# Designing a minibinder against a PaaI family thioesterase

The target was a PaaI family thioesterase from a Syntrophomonadaceae bacterium.

Target sequence: MSEIENRGLEEELFNVLVEHNLQAPFYNMLGLKPTGLGKGWARYSLTLNRQHCNAQGIPHGGVIATMADTAMGNALGTMGIRPLTAELTLHLINSPQVGAQVVVEAEVVSTGSRLGFTKAIVTCEGRIVATAQGCFVNAGPVGP

Starting binder sequence: SDEEIDRQTEELMERIRRLIEEAEDETVKNLLQMLLNLVQNTEDIDASDLQAFERFFDYLAELREELERAARQ

A model of the two together, with the target as the first chain:
Amino acid sequence: MSEIENRGLEEELFNVLVEHNLQAPFYNMLGLKPTGLGKGWARYSLTLNRQHCNAQGIPHGGVIATMADTAMGNALGTMGIRPLTAELTLHLINSPQVGAQVVVEAEVVSTGSRLGFTKAIVTCEGRIVATAQGCFVNAGPVGP
Amino acid sequence: SDEEIDRQTEELMERIRRLIEEAEDETVKNLLQMLLNLVQNTEDIDASDLQAFERFFDYLAELREELERAARQ
């Protein structure tokens, strides 16, 4: 199993979040992998292949949206919140190339008792692929 | 009580609707509309959520100013 960077999370929380990600069928279907977790922060990667493309051979915007939503939700997960997506805003800037590794980094901007607000940036080979913002509803605590 | 929470929620929604009517900036109107939708569809919104939304709003305003500044260069 690839190493996932732990930026200061308590070990029990880190392990719960990793296990949740490993068990996620949709992430596994896409090849979306966590590469880092820290308080209010998450990083994921995905290597694009032809299965991620539309009929014209261009990587589907929905794959990029999934990367952003996943990272932003898990950034809230590192703060102990089980996130449910309420709003996702995605700004597609550059299309990445098939075969490239795409990286997303997400951060929590703010939280209240019921809502979490987040941001993300998606990059590929040093270029910005997309930026995103999201609002999530707190569905309760992560783990015991 | 549930009746008190419902009244407070309705008062909050009415306040947000008035802010939407008074706003001159379309971006501000859109963000306030998002907040209204969240209050309508999420139980038990409280002051901490409004504070979180305000910080998110401030972040977006700062981002917009940064982008406008960069576009002039």

The structures here were modeled, not measured, so every effect on binding is a prediction.

## L19A + T27V

Neither L19 in the binder's helix 1 nor T27 in helix 2 had lasting contact with the target. With both substitutions, predicted affinity increased, and this variant became the running best. A19 stayed off the interface, while V27 rested against target H91. Binder L31 gained target T89 and Q133, and L35 gained F117, although some contacts with target L115 and V137 disappeared. Better nonpolar packing along helix 2 may explain the gain.

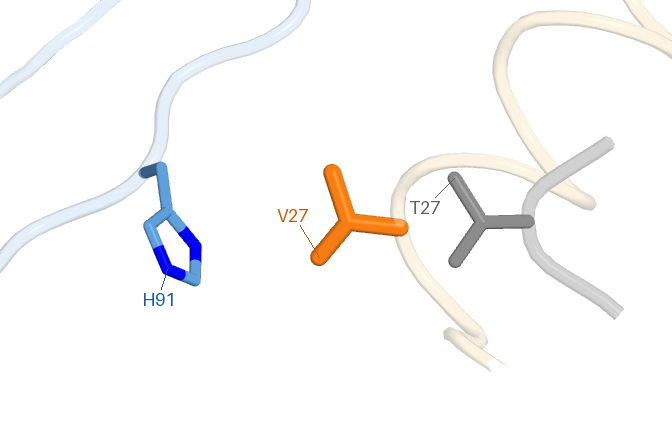
T27V beside target H91, with the old binder laid onto the new pose, the old side chain gray, the new one orange and target residues blue. Only one of the repeated predictions is pictured each time, with dashes for its possible hydrogen bonds; the text counts only contacts that most of the models share.

## M34T + L38I

In helix 2, binder M34 lay against target E87, and L38 against F117 and C135. Predicted affinity decreased, so the running best stood. T34 only grazed E87, I38 sat against target A86 and E87, and binder L31 and L35 lost their recently gained contacts. The helix seemed to have shifted, perhaps because threonine lacks methionine's reach.

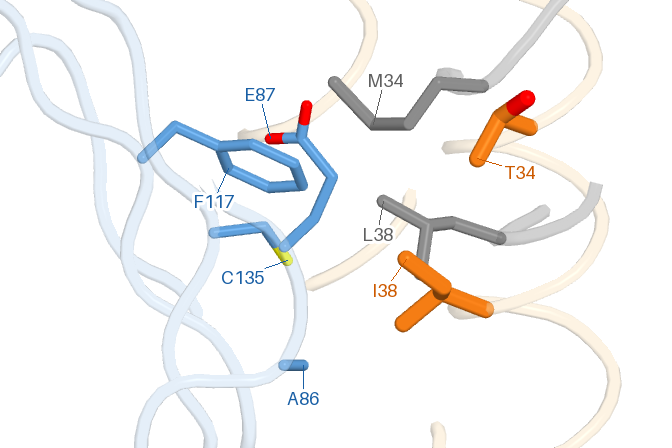
L38I and M34T with target A86, E87, F117 and C135.

## E43D + Y59T

Binder E43, in a loop, hydrogen-bonded through its backbone to target R114. Y59, in helix 3, touched target V109, K119 and Q133 and hydrogen-bonded to Q133. This pair brought a large decrease in predicted affinity. D43 kept the backbone bond, but T59 merely brushed V109, making the loss of tyrosine's ring and far-reaching hydroxyl the likelier cause.

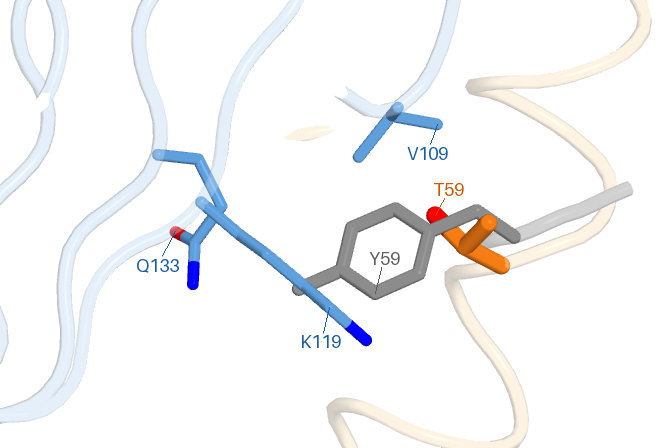
Y59T with target V109, K119 and Q133.

## L38I + F56Y

Binder L38 contacted target F117 and C135, while F56 in helix 3 covered V109 and F117. Predicted affinity increased, giving a new running best. I38 and Y56 kept those partners and binder A52 lost contact with F117, so the contacts did not explain the gain. L38I had now appeared in both outcomes, suggesting that the accompanying substitution mattered.

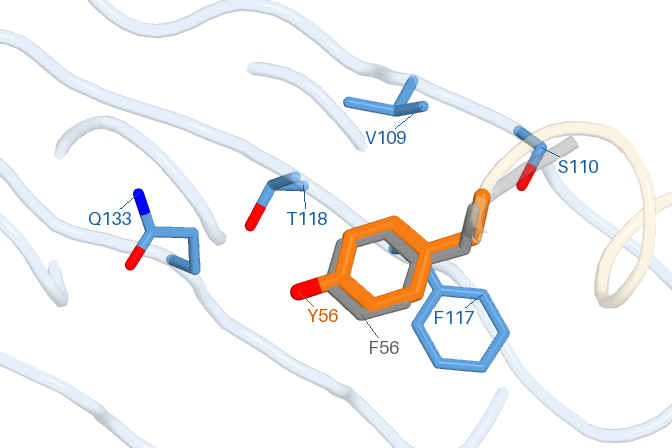
F56Y with target V109, S110, F117, T118 and Q133.

## T9V + R55K + L67R

Binder T9 and L67 lay off the interface. R55, in helix 3, leaned on target S110 and hydrogen-bonded to the V109 backbone. An increase in predicted affinity carried all three substitutions into the running best. K55 still met S110 but lacked the hydrogen bond, and V9 and R67 did not engage the target. No new contact accounted for the result.

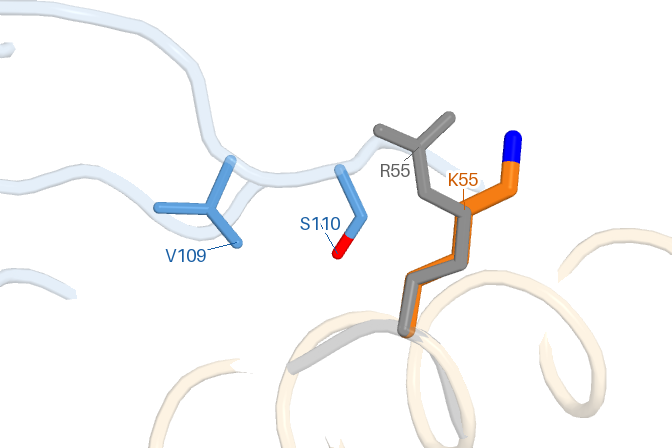
R55K with target V109 and S110.

## V27I + L35R

Binder V27 touched target H91, and L35 touched F117. Predicted affinity decreased sharply. R35 formed a salt bridge with target E87, but I27 left H91, and binder L31 and I38 lost Q133 and F117, respectively. An exposed salt bridge competes with water and probably could not repay the lost packing.

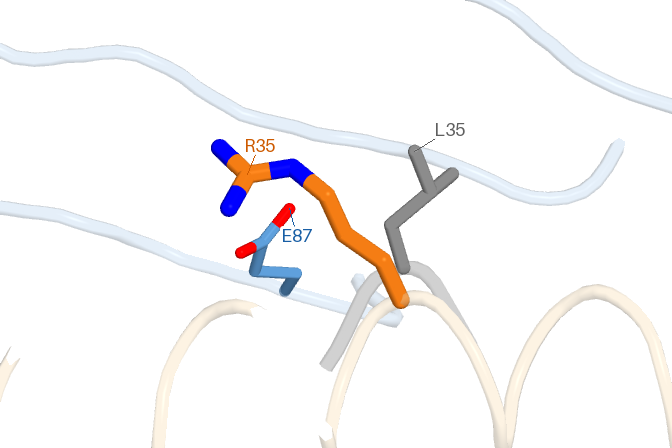
L35R with target E87, the old binder laid onto the new pose.

## E14A + V28A + M34R

Of these binder residues, only M34 consistently met the target, at E87. The variant showed a steep decrease in predicted affinity. The alanines stayed off the interface, and R34 made a salt bridge with E87, while binder V27 and L31 lost target H91, T89 and Q133. Pairing with E87 may have pulled helix 2 out of place, though the alanines could also have altered the binder's fold.

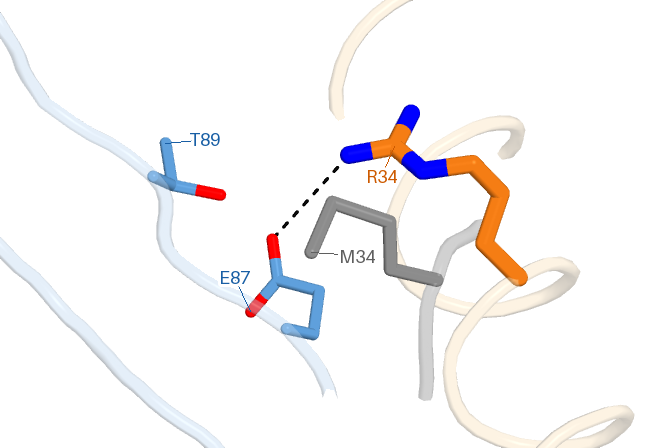
M34R with target E87 and T89.

## I38P + D49Y + K55Y

Binder I38 sat against target F117 and C135, and K55 against S110. D49, early in helix 3, hydrogen-bonded to target S113 and to the backbone of S113 and R114. Predicted affinity decreased greatly, and the binder could not be placed reliably. Proline tends to break helices, and tyrosine cannot reproduce aspartate's compact set of hydrogen bonds, so either could have contributed.

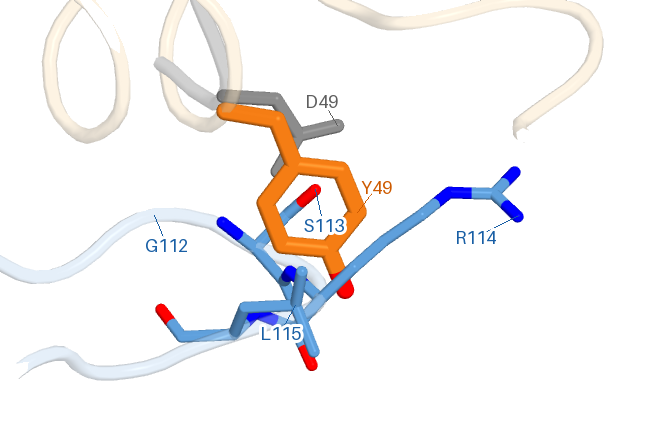
D49Y with target G112, S113, R114 and L115, the variant laid onto the earlier design's pose.

## V28A + K55S + F57W

Binder K55 rested on target S110, whereas V28 and F57 had no regular target partner. A large decrease in predicted affinity followed. S55 scarcely reached target V109 and S110, and A28 and W57 remained off the interface. Binder V27 and L31 again lost their contacts, as in the previous variant containing V28A, hinting that V28 supported helix 2 from within the binder.

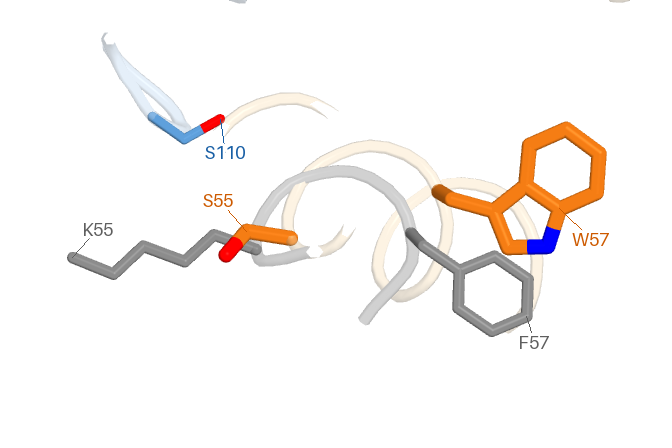
K55S and F57W with target S110.

## L31D + I38E

Binder L31 lay across target T89 and Q133, and I38 across F117 and C135. With both made acidic, predicted affinity decreased substantially. D31 hardly met its partners, and E38 kept C135 but came close to the negative charge of target E87. Binder L35 also lost F117, and Y59 lost Q133. Repulsion and lost nonpolar packing probably both counted.

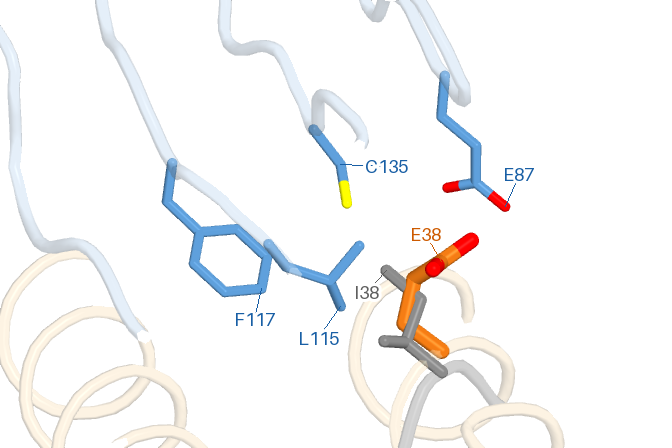
I38E with target E87, L115, F117 and C135.

## I38L + A52L

Binder I38 touched target F117 and C135. A52, in helix 3, nestled against target S110 and T111, with a backbone hydrogen bond to S110. Predicted affinity decreased by a wide margin. L38 kept only F117. L52 added target L115 and F117, but binder D46, S48 and D49 each lost a hydrogen bond to S113. The larger side chain at 52 may have wedged the binder away from that loop.

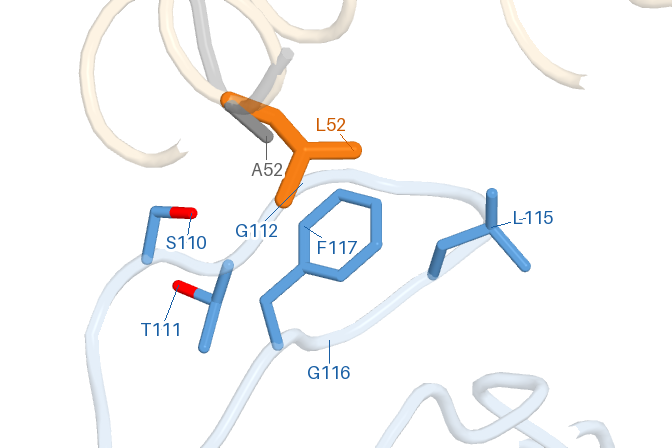
A52L with target S110, T111, G112, L115, G116 and F117.

## A52H + K55T

Binder A52 and K55 both met target S110, and A52 also met T111. Here too, the decrease in predicted affinity was large. T55 retained S110, and H52 added hydrogen bonds to S110 and the backbone of T111 and G112. Yet the same bonds to target S113 vanished, suggesting that bulk at 52 was costly even when polar.

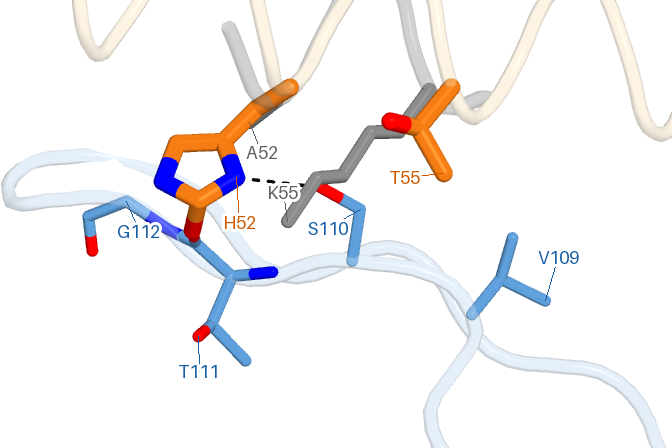
A52H and K55T with target V109, S110, T111 and G112.

## L31M + D49L

Binder L31 contacted target T89 and Q133, while D49 hydrogen-bonded to S113 and R114. Predicted affinity decreased steeply. M31 kept only Q133, and L49 touched target L115 in place of the hydrogen bonds. Leucine resembles aspartate in shape but cannot accept hydrogen bonds, which likely left the target loop's polar groups short of partners.

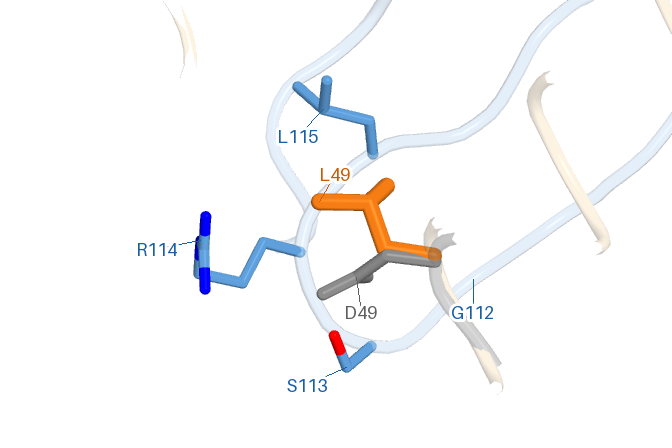
D49L with target G112, S113, R114 and L115.

## L31K + Y59M

Binder L31 and Y59 shared target Q133, with L31 also on T89 and Y59 on V109 and K119. The pair produced a major decrease in predicted affinity. K31 kept its partners and added a hydrogen bond to Q133, while M59 retained V109 and K119 but lost Q133. Partly burying a charge and removing the tyrosine were both plausible costs.

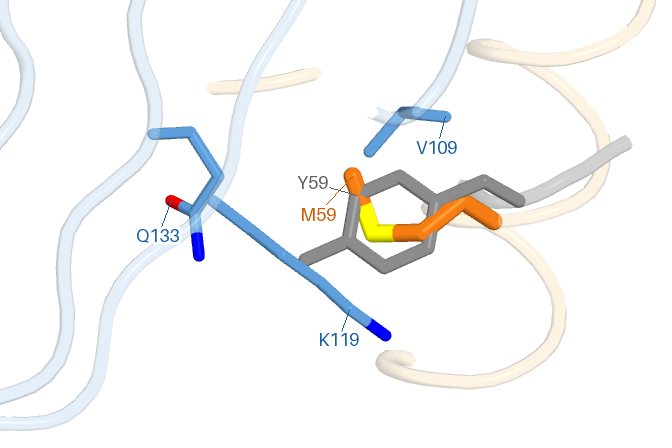
Y59M with target V109, K119 and Q133.

## L31V + F53L + Y56Q

Binder L31 met target T89 and Q133, F53 met L115 and F117, and Y56 met V109 and F117. Predicted affinity decreased. L53 kept both partners, but V31 held only T89, Q56 held only F117, and binder Y59 lost Q133. The smaller side chains probably covered the target's strands less completely.

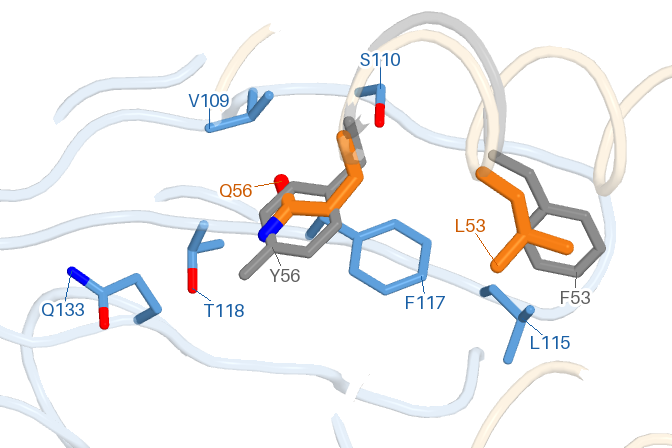
Y56Q and F53L with target V109, S110, L115, F117, T118 and Q133.

## E43Y + D49P

Binder E43 hydrogen-bonded through its backbone to target R114, and D49 bonded to both S113 and R114. Predicted affinity decreased drastically, and modeling gave no dependable placement. A backbone bond can in principle survive a side-chain change, so suspicion fell more on P49, which lacked the carboxylate and may have distorted helix 3.

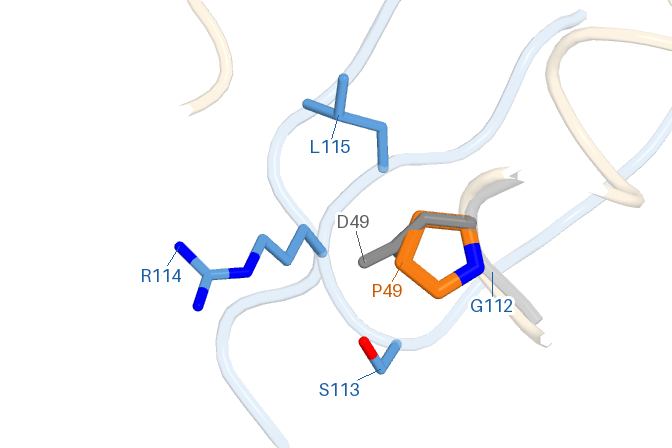
D49P with target G112, S113, R114 and L115, the variant laid onto the earlier design's pose.

## L35F + A52Y

Binder L35 rested against target F117, and A52 against S110 and T111. The result was a large decrease in predicted affinity. F35 kept F117, while Y52 spread onto target G112, L115 and F117 and hydrogen-bonded to the L115 backbone. Binder D46, S48 and D49 once more lost bonds to S113. That loss accompanied every enlargement at 52, pointing to crowding.

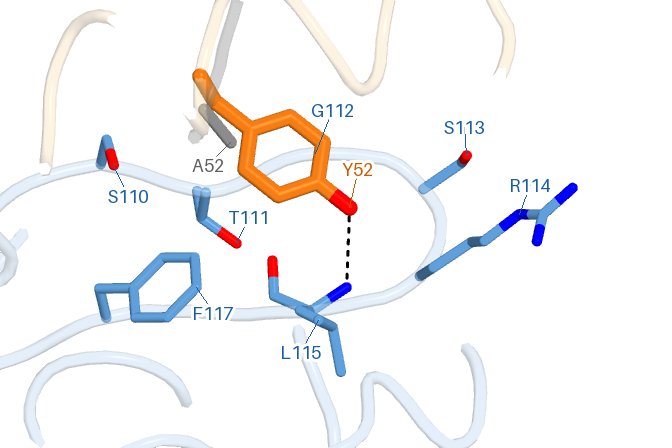
A52Y with target S110, T111, G112, S113, R114, L115 and F117.

## The final design

The best design overall carried T9V + L19A + T27V + L38I + R55K + F56Y + L67R. Its predicted affinity showed a large increase over the start, and its interface was modeled with confidence.

Final binder sequence: SDEEIDRQVEELMERIRRAIEEAEDEVVKNLLQMLLNIVQNTEDIDASDLQAFEKYFDYLAELREERERAARQ

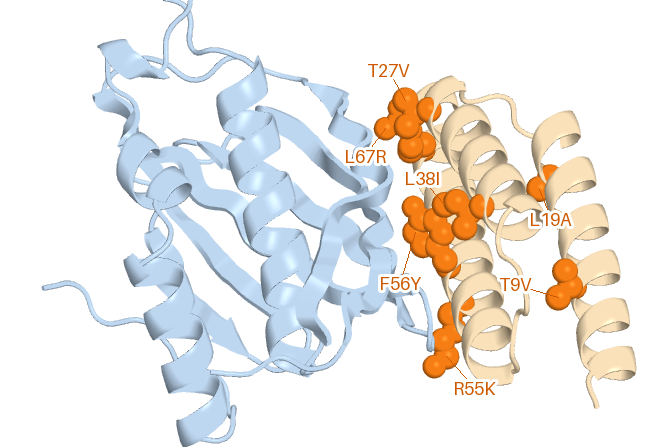
The whole final complex, with the target pale blue, the binder pale orange and side chains that differ from the start as orange spheres.

## What this target wants from a binder

Because substitutions always came in groups, these preferences are inferences. On the target's strands, the predictions favored nonpolar side chains from helix 2: binder V27 on target H91, L31 on T89 and Q133, M34 on E87, L35 on F117, and I38 on F117 and C135. From helix 3 they favored aromatics: binder F53 on target L115 and F117, Y56 on V109 and F117, and Y59 on V109 and K119, hydrogen-bonded to Q133.

At the target's S113 and R114 loop, the predictions favored small polar partners, namely binder D46, S48 and D49, along with the backbone of E43. They also favored a small alanine at binder position 52 and a lysine at 55, both against target S110.

The predictions disfavored enlarging binder A52, replacing D49 or Y59, shortening K55, and putting charges at 31, 34, 35 or 38, even when a salt bridge with target E87 formed. Proline in the contacting helices and trimming binder V28 also looked risky. New contacts tended to come with lower predicted affinity when they displaced the strand packing or the hydrogen bonds to target S113.